Scientist: A helical tyrosine stands out at this site on the helix-turn-helix type 11 domain-containing protein from Oscillibacter.

The target is: MRKNQLLAYLKGACSGRRYTVKGAELEQVLHLSGTDLRKLVNRLRQDGVPVCSSRDGYFYARTAGEVYTTILQLQAMVRGLEAAIHGLESALEQFGEPCGASDETRQSGPGGEEGGG

The starting minibinder, 92 residues long, is: SKDETFAYLAKLFKEEREKREAAGKPLSPEQLRRVRKYLFFFLNGDAGLIKAKELSDGEKEFFENVLAGVIAKFPSPEYDKNLKIYDEKLAQ

A model of the two together, with the target as the first chain:
């Protein structure tokens, strides 16, 4: 229900980055929290709807280039999350857990983070 | 259904914008954003948030043309109530 209202609001005849709708406006008009708005945007994208992000909010894409830019942004976020997961897997060594990454050089000794003496 | 109503709203909004452009009387981007917001306020039960007297004649015409089309296709007692609220604010 609110997913399709969001689609209708963004698609409202003014496509492209210059017609970005601020997140705060979408939250007010559609009675959404910021978290719920982000969830609905993700659902629209999963349905193949070309909802793009800009610094200021969301817009319905006018060009394939705008969609591609959003895809690259999402791919960069995935890489960042993977790096964070990898870092946490390595941190498990502090508690006696094995490191998850295959190519990492393992630290030796219990004092490694304090200068590894 | 509300999904169909808002899809139809989006269609009529685009058509009204194009009609005004062809007539040499386009609304500004700011006016279009205000009219769109007020149409959603109307349909989502927030008609009291519409500042009807502050709309320009062009904005009123746009709003009322699109709204009339939506209500004609998707009539509802809720919309009749919301229309009374709008009319009262316009008369103030």
């Amino acid at each position: 229900m609110r997913k399709n209202q969001l689609l209708a609001y963004l698609k409202g005849a003014c496509s492209g980055r210059r017609y970005t709708v601020k997140g705060a406006e979408l939250e007010q008009v559609l009675h959404l929290s910021g978290t719920d708005l982000r969830k609905l945007v993700n659902r629209l994208r999963q349905d193949g709807v070309p909802v793009c992000s800009s610094r200021d909010g969301y817009f319905y894409a006018r060009t394939a280039g705008e969609v591609y830019t959003t895809i690259l942004q999402l791919q960069a976020m995935v890489r960042g999350l993977e790096a964070a997961i990898h870092g946490l897997e390595s941190a498990l060594e502090q508690f006696g857990e094995p490191c998850g990454a295959s190519d990492e050089t393992r630290q030796s000794g219990p004092g490694g983070e304090e200068g590894g003496g | 259904s509300k999904d169909e109503t808002f899809a139809y709203l989006a269609k009529l909004f685009k058509e009204e914008r194009e009609k005004r452009e062809a007539a040499g009387k386009p609304l500004s981007p700011e006016q279009l954003r205000r009219v769109r917001k007020y149409l959603f306020f109307f349909l989502n039960g927030d008609a009291g948030l519409i500042k009807a007297k502050e709309l320009s004649d062009g904005e009123k015409e746009f709003f009322e043309n699109v709204l009339a089309g939506v209500i004609a296709k998707f009539p509802s007692p809720e919309y009749d109530k919301n229309l009374k609220i709008y009319d009262e604010k316009l008369a103030q």

How do they meet?

Colleague: That tyrosine is Tyr9. Phe40, on binder helix 2, lies against it and the target's Gln5, Ala8, Val29 and Leu30, while binder helix 1 runs from target Asn4 to Ala13. All structures and outcomes here are computed, not measured, and may be mistaken.

Scientist: With the starting design as the reference, what's the verdict on Asp3Met, Phe6Asn and Leu32Gly?

Colleague: Unfavourable, with weaker predicted binding. In the reference, binder Asp3 hydrogen-bonds to target Asn4 and Phe6 rests on target Gln5, while Leu32 has no stable contact. The mutant can't be placed reliably, so I can only infer that disturbing those helix 1 contacts, or putting flexible glycine in helix 2, is costly.

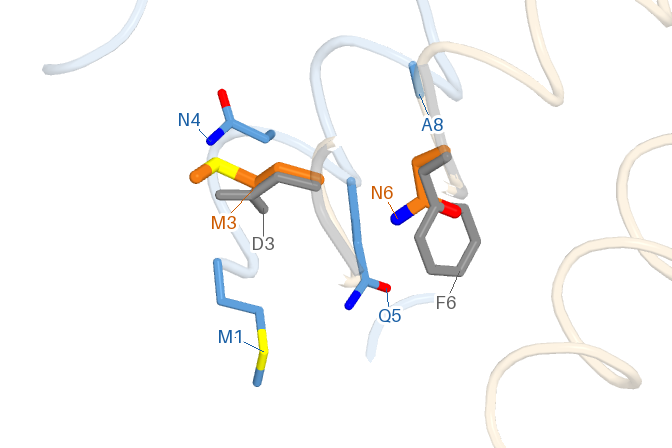
Asp3Met and Phe6Asn overlaid on the reference pose, with old side chains gray, new ones orange, and target Met1, Asn4, Gln5 and Ala8 blue. Throughout, dashed lines are the polar contacts of just the one model drawn; a bond that most other predictions lack is treated as absent in the text.

Scientist: What do Asp3Ser and Phe40Ser do to the strength of the complex?

Colleague: They're predicted to weaken it, and the mutant's position is uncertain. Serine is probably too small to replace the Phe40 ring around target Tyr9, though Asp3's hydrogen bond may be missed too.

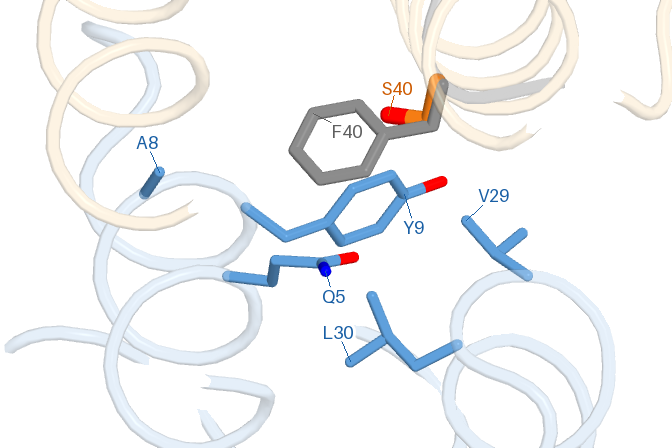
Phe40Ser overlaid on the reference pose, near target Tyr9, Val29 and Leu30.

Scientist: Quick sanity check on Lys14Ile with Leu49Lys: gain, loss, or wash?

Colleague: A predicted gain, so this becomes the reference. On helix 1, Lys14 lay against target Ala13, whereas isoleucine just grazes target Lys11 and Gly12. Loop residue 49 newly brushes target Gln28. Such faint contacts don't explain the gain.

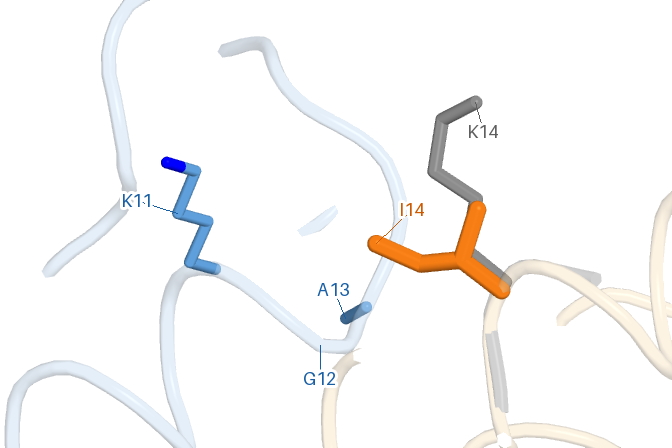
Lys14Ile beside target Lys11, Gly12 and Ala13.

Scientist: Do Arg17Lys, Arg36Ala and Ile71Met push affinity up or down?

Colleague: Up, by prediction, and all three carry forward. On helix 2, Ala36 gives up arginine's hydrogen bond to the target Tyr9 backbone but still touches that residue. Lys17 skims target Tyr19, and Met71 stays off the interface. Binder Asn44 loses its bond to the target Val29 backbone, but binder Ile14, Leu32 and Arg33 now engage target Gly12, Tyr19 and the Thr20 backbone, respectively. Perhaps less bulk at 36 lets the helices settle.

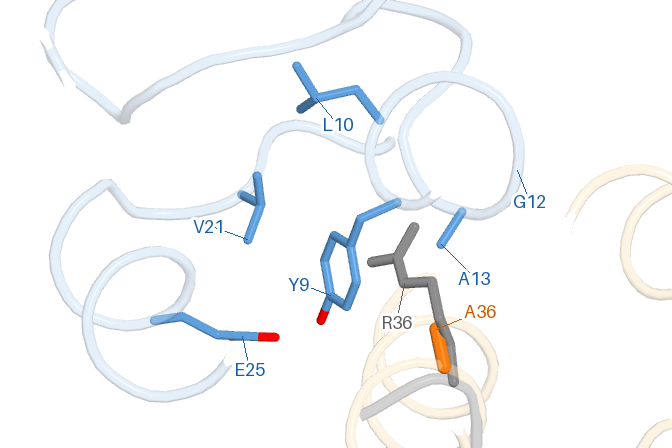
Arg36Ala near target Tyr9, Gly12 and Ala13.

Scientist: Tighter or looser after Thr5Val, Ala36Arg and Phe41Leu?

Colleague: Much looser, as modelled. Arg36 regains its bond, but binder Ile14, Leu32 and Arg33 lose their packing, which fits arginine propping the surfaces apart. Leu41 also keeps target Val29 while losing Gln28, so the blame may be shared. Val5 makes no lasting contact.

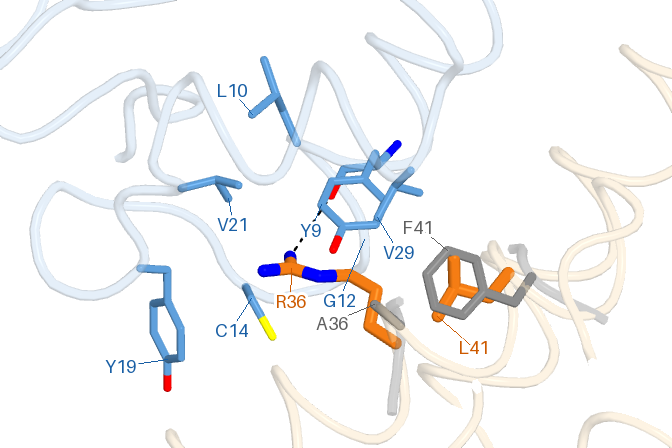
Ala36Arg and Phe41Leu near target Tyr9, Gly12 and Val29.

Scientist: Predict the effect of Phe13His and Pro29Ile on complex formation.

Colleague: It's predicted to be strongly disfavoured. His13, on helix 1, trades packing against target Gly12 for a bond to its backbone. Ile29, on helix 2, reaches target Arg18 as well as Tyr19, while binder Leu32 loses Tyr19. The added contacts may come at the expense of the existing fit.

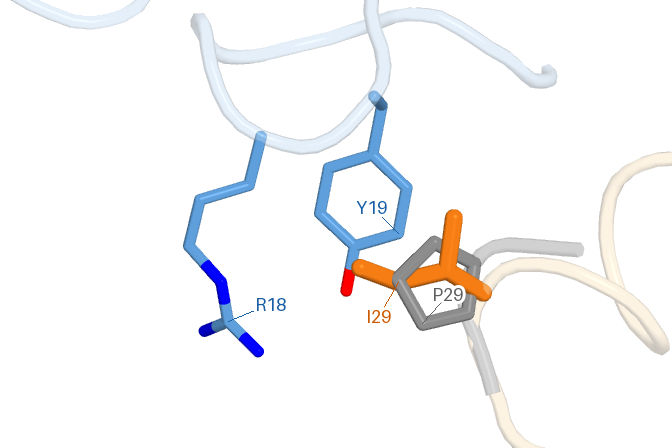
Pro29Ile beside target Arg18 and Tyr19.

Scientist: What's the verdict on Ala10Arg alone?

Colleague: Very unfavourable, with far weaker computed binding. This helix 1 position still touches target Ala8, but now puts a positive charge against target Lys11. Binder Ile14 and Leu32 lose contacts, although Arg33 gains some. I suspect bulk, aggravated by repulsion.

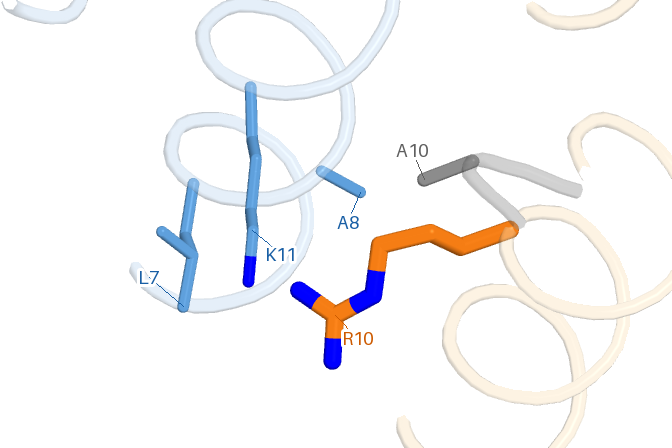
Ala10Arg beside target Leu7, Ala8 and Lys11.

Scientist: What do Phe40Ile and Asp46Leu do to the complex?

Colleague: They weaken it greatly in the prediction, leaving no trustworthy pose. Isoleucine is hydrophobic but lacks phenylalanine's broad face, and leucine's side chain can't replace the hydrogen bond from loop residue Asp46 to target His31. Either could be responsible.

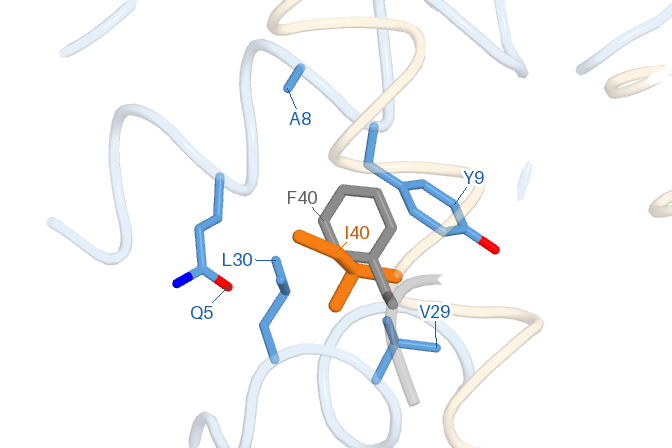
Phe40Ile overlaid on the reference pose, near target Tyr9, Val29 and Leu30.

Scientist: Ala10Leu, Arg33Glu and Phe40Tyr: gain, loss, or wash?

Colleague: A large predicted loss, with no dependable placement. Arg33, on helix 2, bonded to the target Thr20 backbone and lay against Val21; glutamate can't donate that bond. Extra bulk at 10 and a hydroxyl at 40 are suspects too.

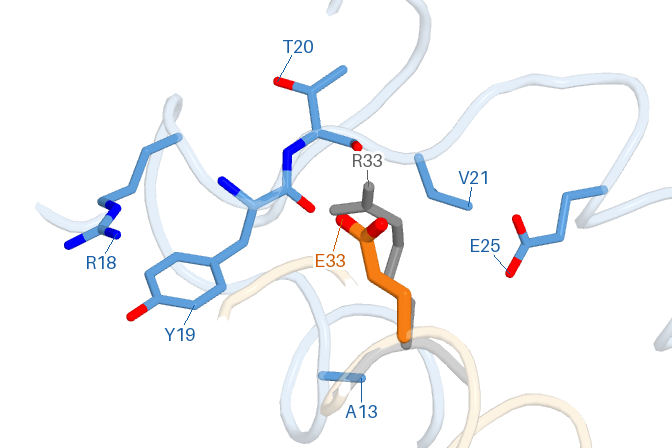
Arg33Glu overlaid on the reference pose, near target Thr20, Val21 and Glu25.

Scientist: I'd welcome your opinion on whether Leu32Met moves affinity up or down.

Colleague: Neither direction, it seems from the prediction, so leucine stays. Methionine covers target Tyr19 as leucine does, suggesting either flexible hydrophobic chain serves. A new bond from the binder's Arg33 backbone to target Tyr9 brings no evident benefit.

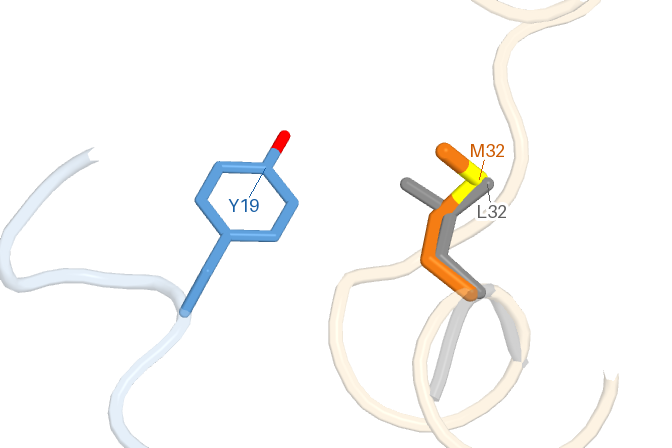
Leu32Met beside target Tyr19.

Scientist: Tighter or looser after Asp46Glu?

Colleague: Tighter, as computed, and it's the new reference. Glutamate keeps the hydrogen bond to target His31 and also packs against it, plausibly thanks to its extra methylene. Binder Arg33 adds a salt bridge to target Glu25 and bonds through its own backbone to target Tyr9.

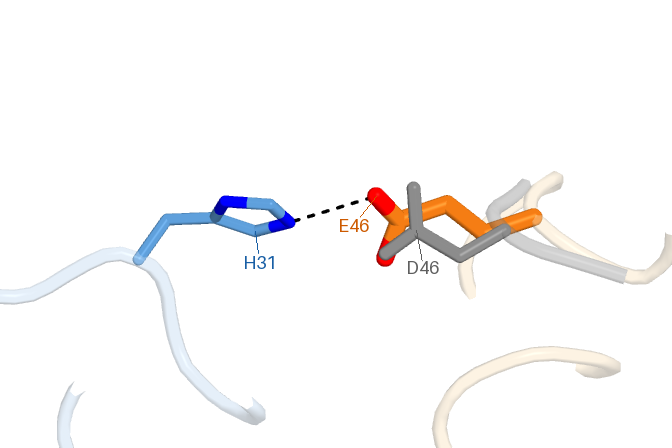
Asp46Glu beside target His31.

Scientist: How should Lys37Glu and Phe41Leu affect complex formation?

Colleague: It's predicted to be heavily disfavoured. Position 37, on helix 2, still meets target Val29, but its now negative charge sits near target Glu25, probably repelling it. Leu41 loses phenylalanine's light touch on Val29, and binder Lys17 leaves target Tyr19, so charge may not be everything.

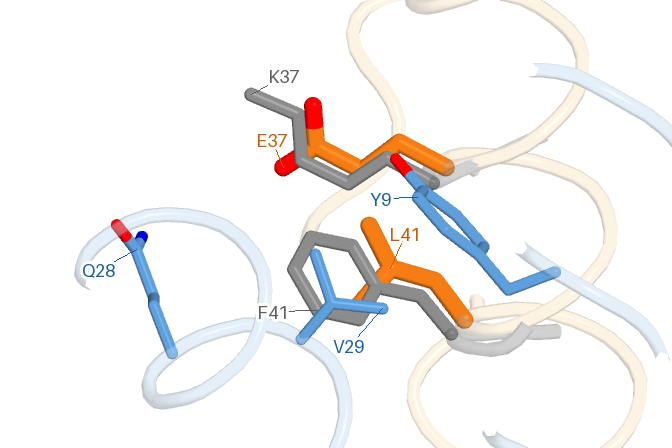
Lys37Glu and Phe41Leu near target Tyr9, Gln28 and Val29.

Scientist: Your verdict on Lys25Glu, Glu88Lys and Lys89Leu?

Colleague: Unfavourable, with weaker binding expected. Binder position 25 is in a loop and the others are on helix 4. None steadily touches the target before or after, so contacts offer no explanation.

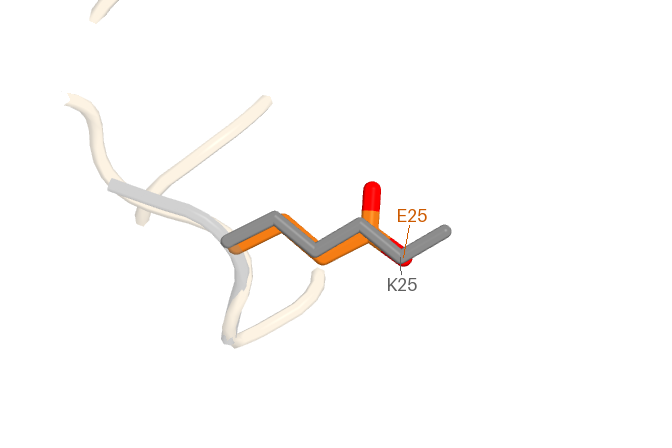
Lys25Glu, with no target residue close enough to draw.

Scientist: What do Leu32Phe and Phe41Ile do to the complex's strength?

Colleague: They sharply weaken the modelled complex. Phe32 reaches target Ala13 as well as Tyr19, but Ile41 loses touch with target Val29. The binder also gives up Arg33's backbone bond and Glu46's packing. The larger ring may shift the binder, or Phe41 may matter more than its slight contact suggests.

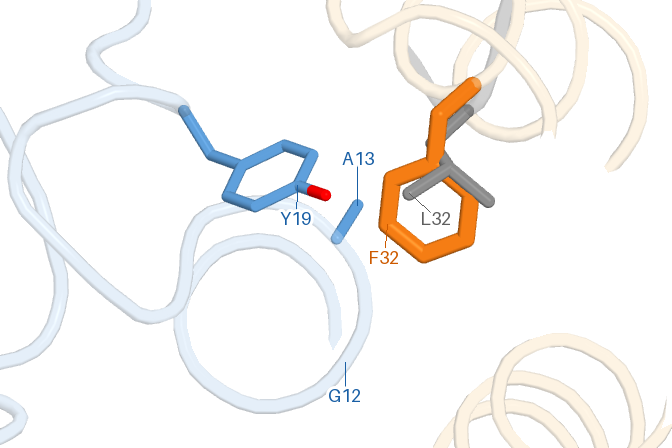
Leu32Phe near target Gly12, Ala13 and Tyr19.

Scientist: Gain, loss, or wash for Phe6Leu, Glu46Lys and Lys49Asn?

Colleague: A heavy predicted loss, and the pose is unresolved. The changes remove the ring lying on target Gln5, reverse the charge of target His31's partner, and replace a lysine that grazes that histidine. Their effects can't be separated.

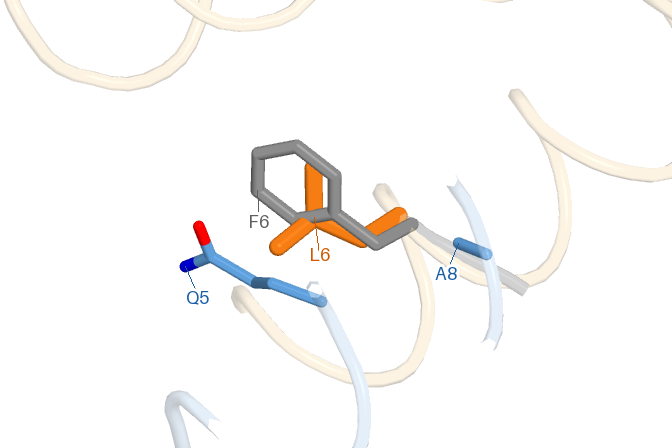
Phe6Leu overlaid on the reference pose, near target Gln5 and Ala8.

Scientist: Do Phe13Ser and Glu64Lys send affinity up or down?

Colleague: Up, the prediction says, and both join the reference. Binder Phe13 covered target Gly12 and Ala13. Serine keeps only Gly12, and binder Leu32 takes up Ala13, perhaps using the vacated room. Lys64, on helix 3, has no steady target contact but could contribute indirectly.

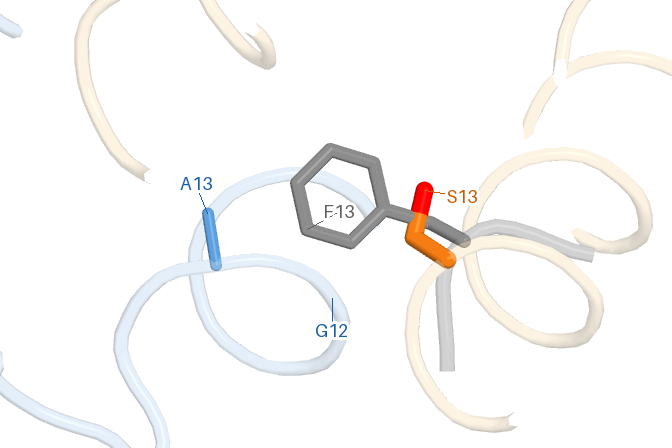
Phe13Ser beside target Gly12 and Ala13.

Scientist: Tighter or looser with Ala10Glu and Lys37Ala?

Colleague: Looser, by prediction. Glu10 forms a salt bridge with target Lys11, yet binder Ser13 slips off target Gly12. Since arginine, leucine and glutamate at 10 all appear in poorer mutants, size may matter more than charge there. Ala37 still touches target Val29, but losing lysine's charge could also hurt.

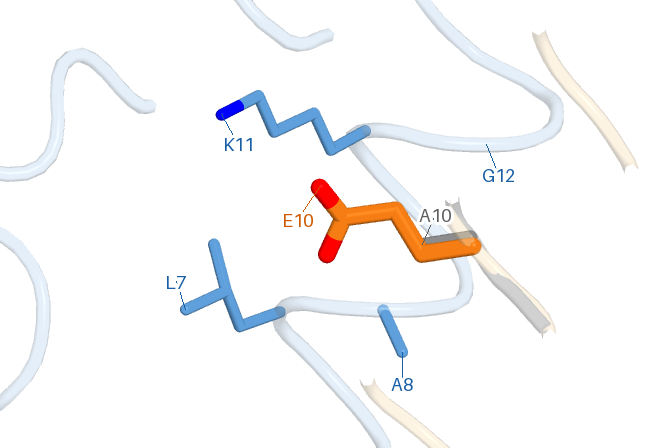
Ala10Glu near target Ala8, Lys11 and Gly12.

Scientist: Predict the outcome of Asp3Glu with Ala36Phe.

Colleague: Complex formation is predicted to be disfavoured. Glu3 preserves the contacts with target Asn4. Phe36 spreads from target Tyr9 onto Ala8, Gly12 and Ala13, and binder Ser13 gains a hydrogen bond, but Arg33's backbone bond and Glu46's packing disappear. Bulk at 36 may again disturb the fit elsewhere.

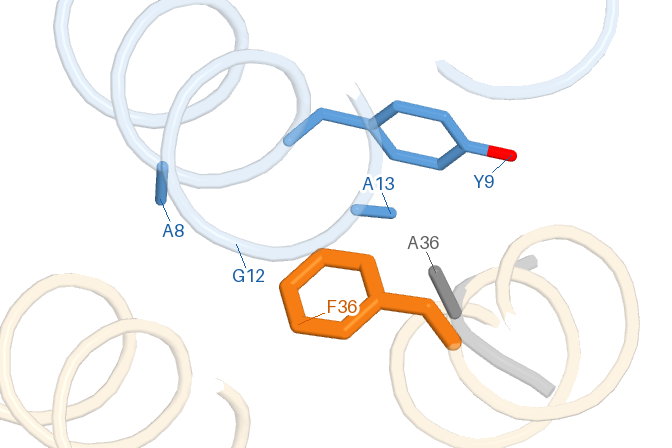
Ala36Phe near target Ala8, Tyr9, Gly12 and Ala13.

Scientist: Which design comes out best overall?

Colleague: The one carrying Phe13Ser, Lys14Ile, Arg17Lys, Arg36Ala, Asp46Glu, Leu49Lys, Glu64Lys and Ile71Met. It's predicted to bind far better than the start, with a confidently modelled interface.

Its sequence is: SKDETFAYLAKLSIEEKEKREAAGKPLSPEQLRRVAKYLFFFLNGEAGKIKAKELSDGEKEFFKNVLAGVMAKFPSPEYDKNLKIYDEKLAQ

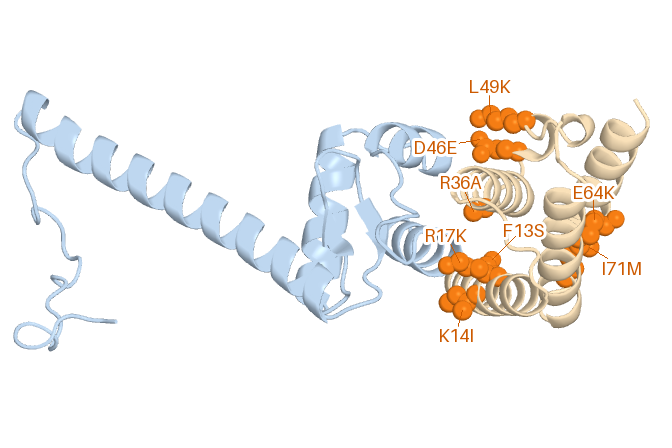
The final complex, with the target pale blue, the binder pale orange and side chains that differ from the start as orange spheres.

Scientist: So what does this target want from a binder?

Colleague: On helix 2, the predictions favour Phe40 in the largely hydrophobic patch around target Tyr9, a small alanine at 36, and Asn44 bonding to target Gln5. They favour Arg33 reaching the target's Thr20 backbone and Glu25, with Pro29 and leucine or methionine at 32 against target Tyr19. In the following loop, glutamate at 46 suits target His31, the only gain traced to a single change. Along helix 1, Asp3, Phe6 and Ile14 meet target Asn4, Gln5 and Lys11, while small residues at 10 and 13 face target Ala8 and Gly12.

The predictions discourage bulk at binder positions 10 and 36, negative charge at 33 or 37 near target Glu25, and replacing Phe6, Phe40 or Phe41, though most of that evidence comes from combined changes. They tend to favour preserving the fit across both helices over adding contacts at one spot.